# A minibinder against the YwlF surface

The target was YwlF, a putative bacterial sugar phosphate isomerase.

Target sequence: MRIAFANDHAAVAMRQPLLEELAALGHEVLDLGARDESRTDYPDFARAVGDALHRGQADRGIVVCGTGVGICIAANKLRGIRCALVTDEYAAVMSRRHNDANVLALRGREFDPDLNRKLLRRWLETPFDGDERHQRRIDKIARLEELNE

Starting binder: EESFRLLLSSERFESVWRFLRDRRDDFRDGEKFTYRGLEVRVEDKGDFVYVFIRDGDGEPFTIIFKRRRRR

Here is the predicted structure of the unmutated complex.
């Protein structure tokens, strides 16, 4: 798959382990920065990943900030983005199986890089279950986006 | 005004990506060139190739490939 990856300044140290894990799994990586710890605003990076998905330039997205919370909130404001904040393996699997999450948010500060590599792997390898009830709920999420139009 | 985004058209983006993918096993460390107006720089990290791309004064981005033939 082609994966869009972006982070804010708080997650620069987490970049290398995650980018190399993605490539090692045989994915092609679009790295959208940030590359240094100069202060940045995480919503800009959520937007960059969302734009890549909207233009068909990536199949999935990965976003990282200090806690993962803020960048996940920002990503979920974008039409068609289903961002899952994942800090454990169960959430990695179930956000794919039940929610068809297309963007993964990870904690980037004071967090085990090896755990994040495992979470990333589990999330990417897990298919959507395709059940009618889960698809129906996903369709209702999409309708909520239309209410803002 | 947008503070960060890819400035390439979808056609240029896909053309560049395909060209780079086809060459991922053939890049040399430190190789620099221009492709369709984009400044390209390559870093060979053994099992991985990092391809840095800049479109003039725009924000640079990186494409990362796994080599199929080297460790």
């Amino acid at each position: 798959m082609r994966i869009a990856f972006a982070n804010d300044h708080a997650a620069v140290a987490m970049r290398q382990p995650l980018l190399e894990e993605l490539a090692a799994l045989g994915h092609e990586v679009l790295d959208l920065g940030a590359r240094d710890e100069s202060r940045t605003d995480y919503p800009d990076f959520a937007r960059a990943v969302g734009d890549a998905l909207h233009r068909g330039q990536a199949d999935r997205g990965i976003v990282v900030c200090g806690t993962g919370v803020g960048i996940c909130i920002a990503a979920n404001k974008l039409r068609g983005i289903r961002c899952a904040l994942v800090t454990d393996e169960y959430a990695a699997v179930m956000s794919r199986r039940h929610n068809d999450a297309n963007v993964l948010a990870l904690r980037g500060r004071e967090f085990d890089p090896d755990l994040n590599r495992k979470l990333l792997r589990r999330w990417l390898e897990t298919p959507f279950d395709g059940d009618e009830r889960h698809q129906r709920r996903i369709d209702k999420i999409a309708r909520l986006e239309e209410l803002n139009e | 005004e947008e503070s960060f985004r890819l400035l390439l058209s979808s056609e240029r983006f896909e053309s560049v990506w395909r060209f780079l993918r086809d060459r991922r096993d053939d890049f040399r460390d430190g190789e620099k060139f221009t492709y369709r107006g984009l400044e390209v720089r390559v870093e060979d990290k053994g099992d991985f190739v990092y391809v840095f791309i800049r479109d003039g004064d725009g924000e640079p981005f990186t494409i990362i490939f796994k080599r199929r033939r080297r460790r």

The 71-residue binder laid its fourth strand along the target's strand edge, pairing Thr62 and Ile64 with target Asp31 and Val29. Its first helix presented Phe13, Glu14, Trp17 and Arg21 to target Arg2, Glu28, Leu30 and Gln57. The N-terminal loop reached target Leu32 and Ala48, while the third strand met the target helix bearing Glu20, Ala23 and Ala24.

All structures and binding outcomes here were computed predictions, not assay measurements. Each candidate carried replacements in the binder and was compared with the reference, the best design up to that point. Only a candidate that outranked the reference took its place.

## The first helix and the N-terminal loop

Replacing phenylalanine 13 with proline had a strongly negative predicted effect. The ring had rested on target Leu30 and Gln57, and without it no reliable bound arrangement emerged. Proline probably both vacated that space and disturbed the helix.

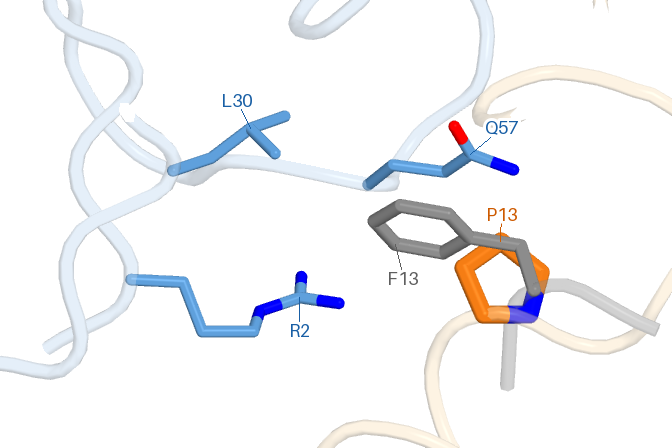
Phenylalanine 13 to proline near target Arg2, Leu30 and Gln57, with the old side chain gray, the new one orange and target residues blue. Here and below, any dashes link polar atoms that lie close in one sampled model; the text goes by what most predictions agree on, which may be fewer bonds.

The next candidate combined phenylalanine 4 to tyrosine with leucine 6 to tryptophan, and ranked level with the reference. Tyr4 kept target Ala48 but traded Leu32 for Asp44, hydrogen-bonding to its backbone. Trp6 lay against target Leu32 as leucine had. Neither replacement was carried forward.

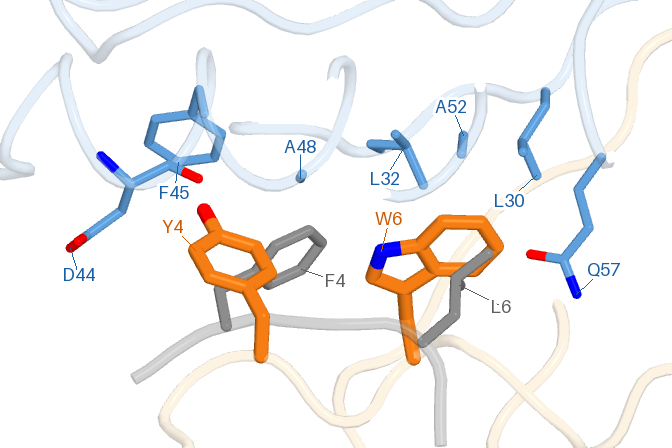
Phenylalanine 4 to tyrosine and leucine 6 to tryptophan near target Leu32, Asp44 and Ala48.

With phenylalanine 13 to histidine, the modelled interface deteriorated. The smaller, more polar ring kept target Gln57 but left Leu30, and binder Trp17 lost its packing on target Arg2 and its hydrogen bond to Glu28. Histidine apparently suited this nonpolar contact less well.

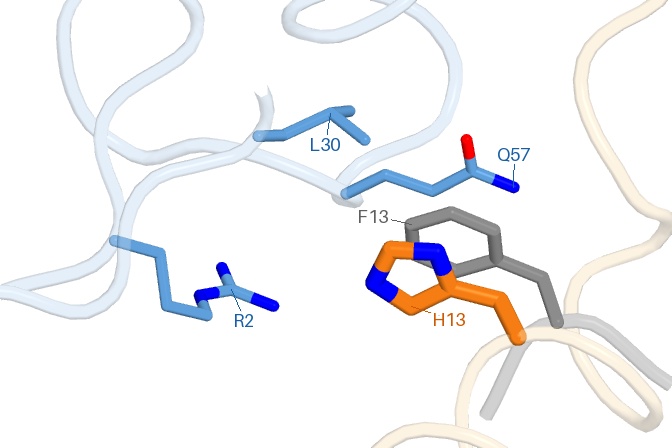
Phenylalanine 13 to histidine near target Arg2, Leu30 and Gln57.

Glutamate 2 to aspartate left the ranking essentially unchanged. Neither acidic residue touched the target steadily, and binder Pro60 lost its backbone hydrogen bond to target Arg35 at no evident cost.

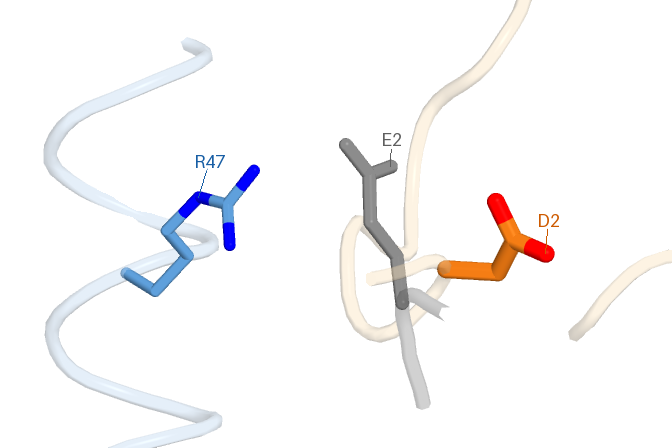
Glutamate 2 to aspartate, shown with target Arg47.

The candidate bearing glutamate 14 to lysine scored below the reference. Glutamate had formed a salt bridge with target Arg2, whereas lysine found no lasting partner. The charge reversal was the likely cause, although binder Trp17 also left target Val29 and binder Tyr50 lost its hydrogen bond to target Glu20.

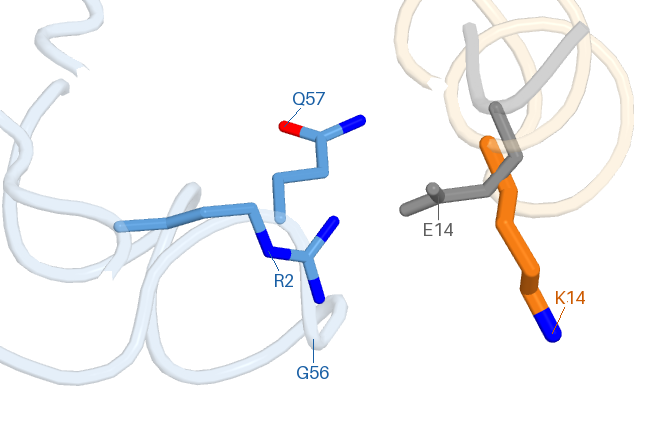
Glutamate 14 to lysine near target Arg2, Gly56 and Gln57.

## The pairing strand

Isoleucine 64 to phenylalanine ranked far worse. Isoleucine had nestled against target Leu19 and Val29 while its backbone paired with Val29. The new complex could not be modelled with confidence, suggesting that the rigid ring did not fit where the strands met.

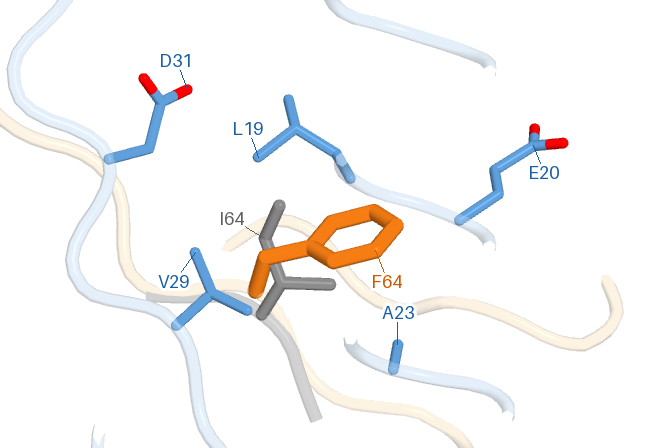
Isoleucine 64 to phenylalanine near target Leu19, Ala23 and Val29.

On changing phenylalanine 65 to alanine, the modelled interface deteriorated sharply, and the binder's placement became uncertain. The ring had touched only target Glu28, which seemed too little to explain the drop. It may also have supported the binder's own fold.

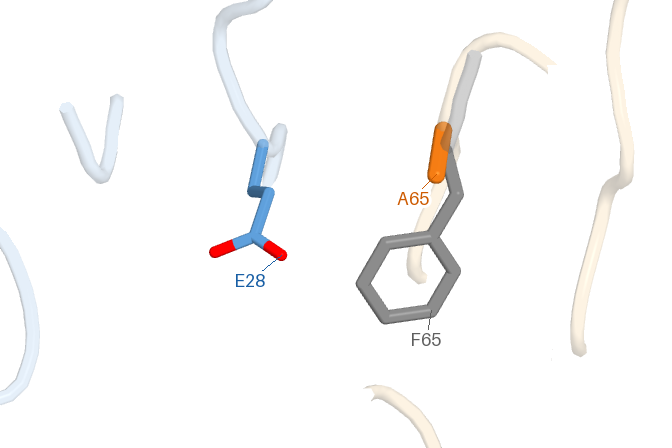
Phenylalanine 65 to alanine beside target Glu28.

## Along the helix and the loop before it

The predicted effect of arginine 21 to glutamine was negative. Glutamine still lay against target Glu28, but offered a neutral hydrogen bond in place of a salt bridge. That charge pairing apparently outweighed arginine's unfavorable proximity to target Arg2.

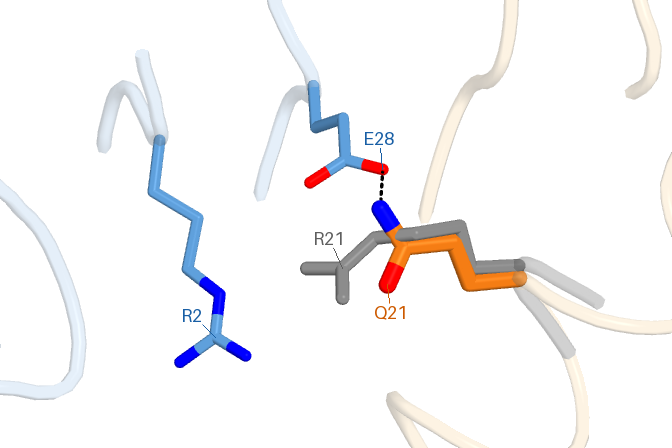
Arginine 21 to glutamine near target Arg2 and Glu28.

Arginine 5 to asparagine scored about even with the reference. It removed a positive charge near target Arg47 and Arg55, but asparagine only grazed target Ala48 and Asp51. Relieving this apparent repulsion brought no net gain.

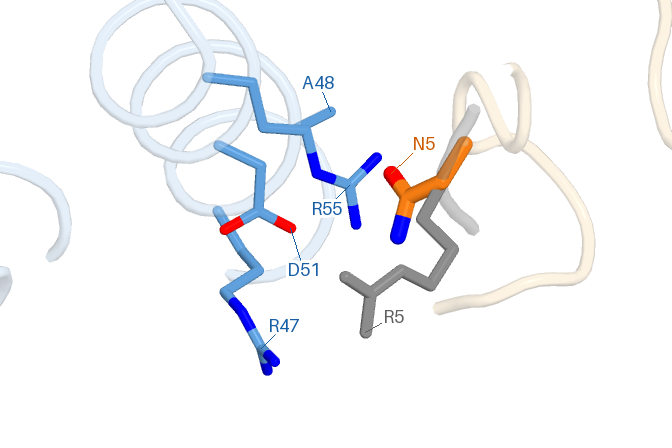
Arginine 5 to asparagine near target Arg47, Ala48, Asp51 and Arg55.

A candidate pairing serine 10 to threonine with phenylalanine 13 to tyrosine ranked worse. Thr10 stayed at the fringe, while Tyr13 preserved the ring's contacts and added a hydrogen bond to the backbone of target Gln57. However, binder Leu6 left target Leu32, and binder Trp17 lost the same interactions as with histidine 13. This hinted that position 13 helped seat the tryptophan, though the two replacements could not be separated.

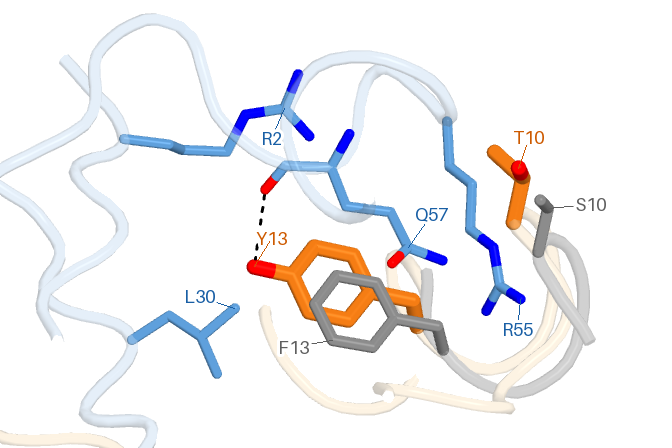
Serine 10 to threonine and phenylalanine 13 to tyrosine near target Leu30, Arg55 and Gln57.

Tryptophan 17 to tyrosine also scored below the reference. Tyrosine retained target Arg2 and the hydrogen bond to Glu28, but no longer reached Val29 or Leu30, and binder Arg21 lost its salt bridge. The broader indole seemed better able to span the charged and nonpolar parts of this surface.

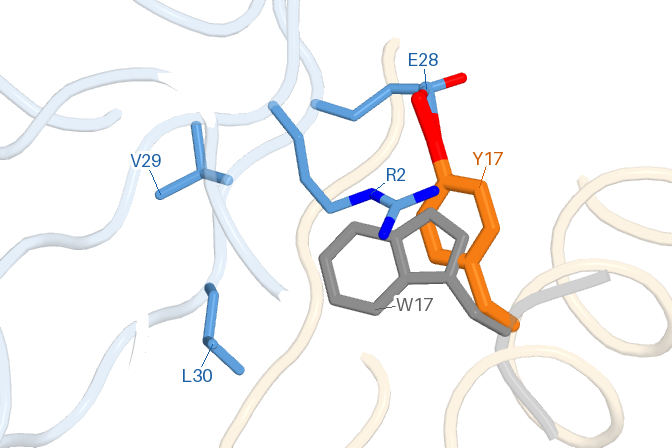
Tryptophan 17 to tyrosine near target Arg2, Glu28, Val29 and Leu30.

Leucine 6 to tyrosine had a roughly neutral predicted effect. The side chain moved from target Leu32 to Ala48, exchanging one nonpolar partner for another.

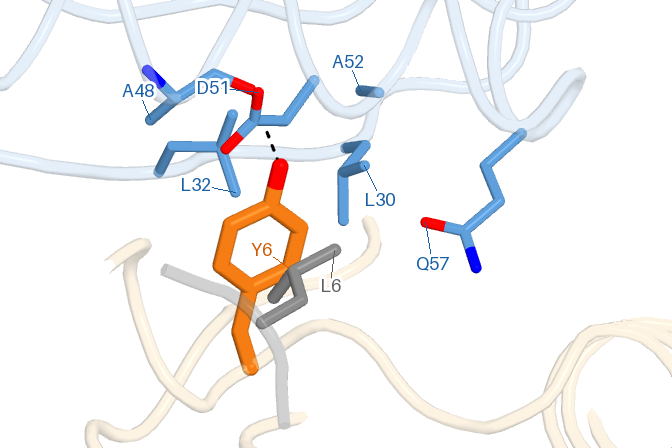
Leucine 6 to tyrosine near target Leu32 and Ala48.

With serine 3 to arginine, the ranking again held steady. Serine had brushed target Asp44, and arginine merely brushed Asp44 and Phe45, forming no salt bridge despite the complementary charge.

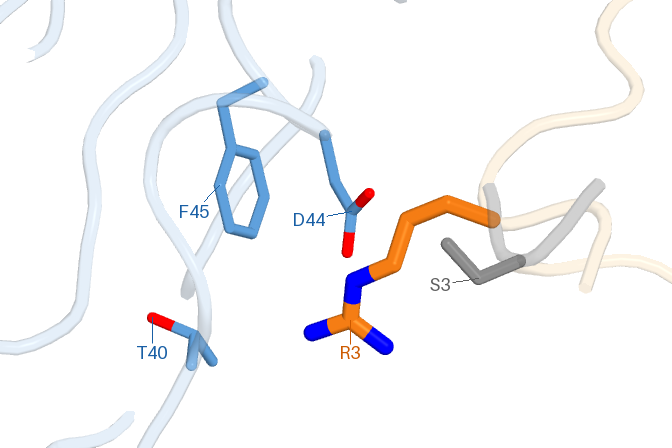
Serine 3 to arginine near target Asp44 and Phe45.

## The rim of the interface

Arginine 24 to tyrosine scored above the reference and was carried forward. Neither side chain held a steady target contact. Elsewhere, binder Leu8 gained a backbone hydrogen bond to target Gln57, while binder Leu6 left target Leu32 and binder Arg21 and Phe65 stopped packing on target Glu28. These shifts did not clearly explain the gain.

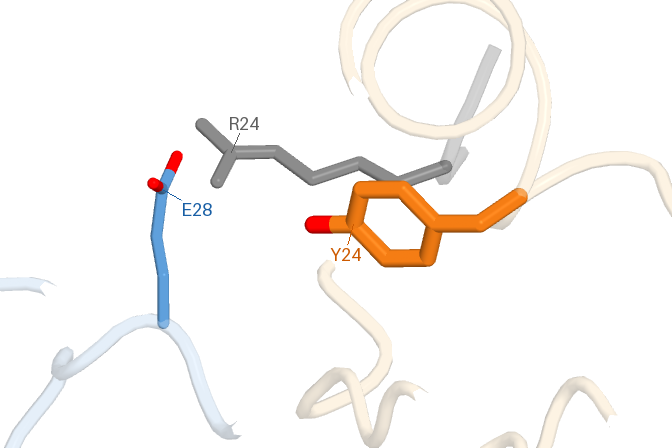
Arginine 24 to tyrosine, shown with target Glu28.

With glutamate 2 to leucine and threonine 62 to asparagine together, the modelled interface improved, and both joined the reference. Glu2 had by then come close to the like-charged target Asp44, and leucine packed there without the repulsion. Asn62 preserved the strand pairing and exchanged a hydrogen bond to target Arg35 for one to Asp31. Either replacement, or both, could have been responsible.

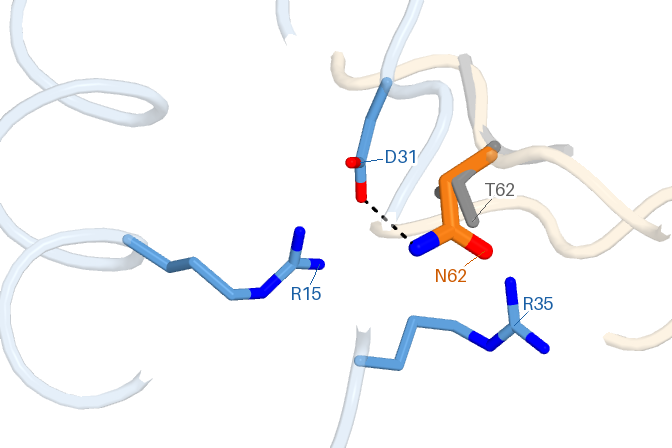
Threonine 62 to asparagine near target Arg15, Asp31 and Arg35.

Serine 9 to arginine ranked better and was retained. Serine had skimmed target Arg55 and Gln57, but arginine made no steady contact, so the benefit was presumably indirect. The binder loop traded a backbone hydrogen bond from Leu8 to target Arg55 for one from Leu7 to target Gln57. Binder Ile64 also regained packing on target Leu19, lost in the preceding step.

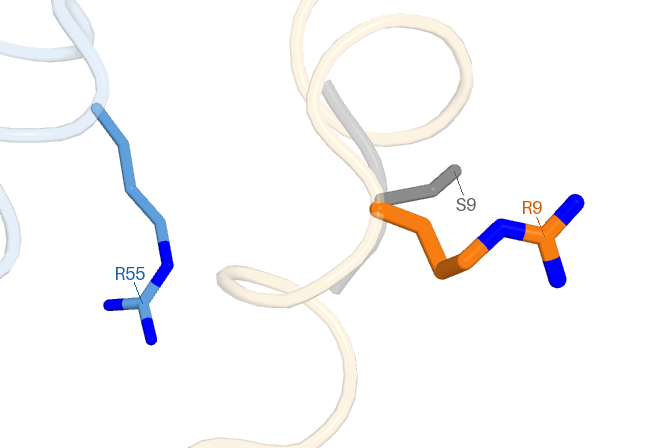
Serine 9 to arginine, shown with target Arg55.

Phenylalanine 4 to tyrosine, this time without the tryptophan, scored far below the reference. The ring left target Ala48 and hydrogen-bonded to the backbone of Leu32, while binder Leu7 lost target Gln57 and binder Trp17 lost target Val29. Tyrosine had been tolerated earlier alongside Trp6, in a different orientation, so its cost seemed to depend on the surrounding sequence.

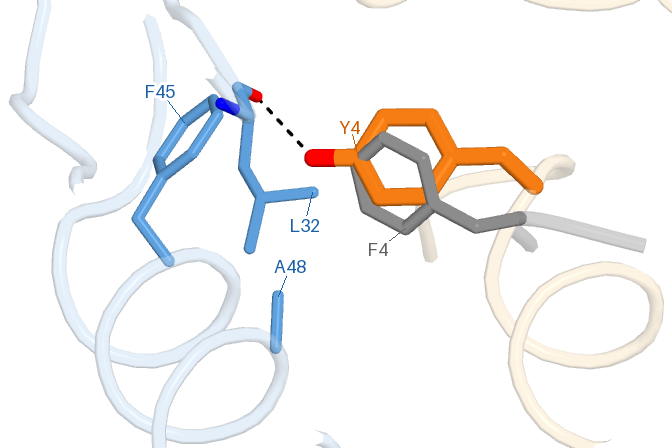
Phenylalanine 4 to tyrosine near target Leu32, Phe45 and Ala48.

## The assembled interface

The best design carried glutamate 2 to leucine, serine 9 to arginine, arginine 24 to tyrosine and threonine 62 to asparagine. It ranked far better than the start, with a confidently predicted interface.

Final binder: ELSFRLLLRSERFESVWRFLRDRYDDFRDGEKFTYRGLEVRVEDKGDFVYVFIRDGDGEPFNIIFKRRRRR

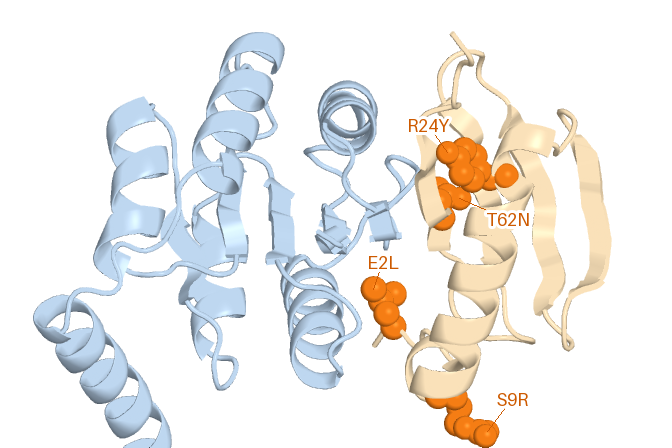
The final complex, with the target pale blue, the binder pale orange and the side chains differing from the start as orange spheres.

The predictions favored a binder strand paired with target Val29 and Asp31, carrying isoleucine rather than an aromatic ring at 64 and keeping phenylalanine at 65. On the binder helix, they favored Phe13 over target Leu30 and a broad Trp17 across Glu28 to Leu30, flanked by an acid at 14 for target Arg2 and a base at 21 for target Glu28. Proline or a more polar ring at 13, a smaller ring at 17, and reversed or neutralized charges in those salt bridges were best avoided.

In the binder loop, phenylalanine was the safer choice at 4, against target Leu32 and Ala48, while positions 3, 5 and 6 tolerated the replacements tried. Leu2 beside target Asp44 and Asn62 beside target Asp31 were favored as a pair. Arg9 and Tyr24 were favored too, although neither held the target directly.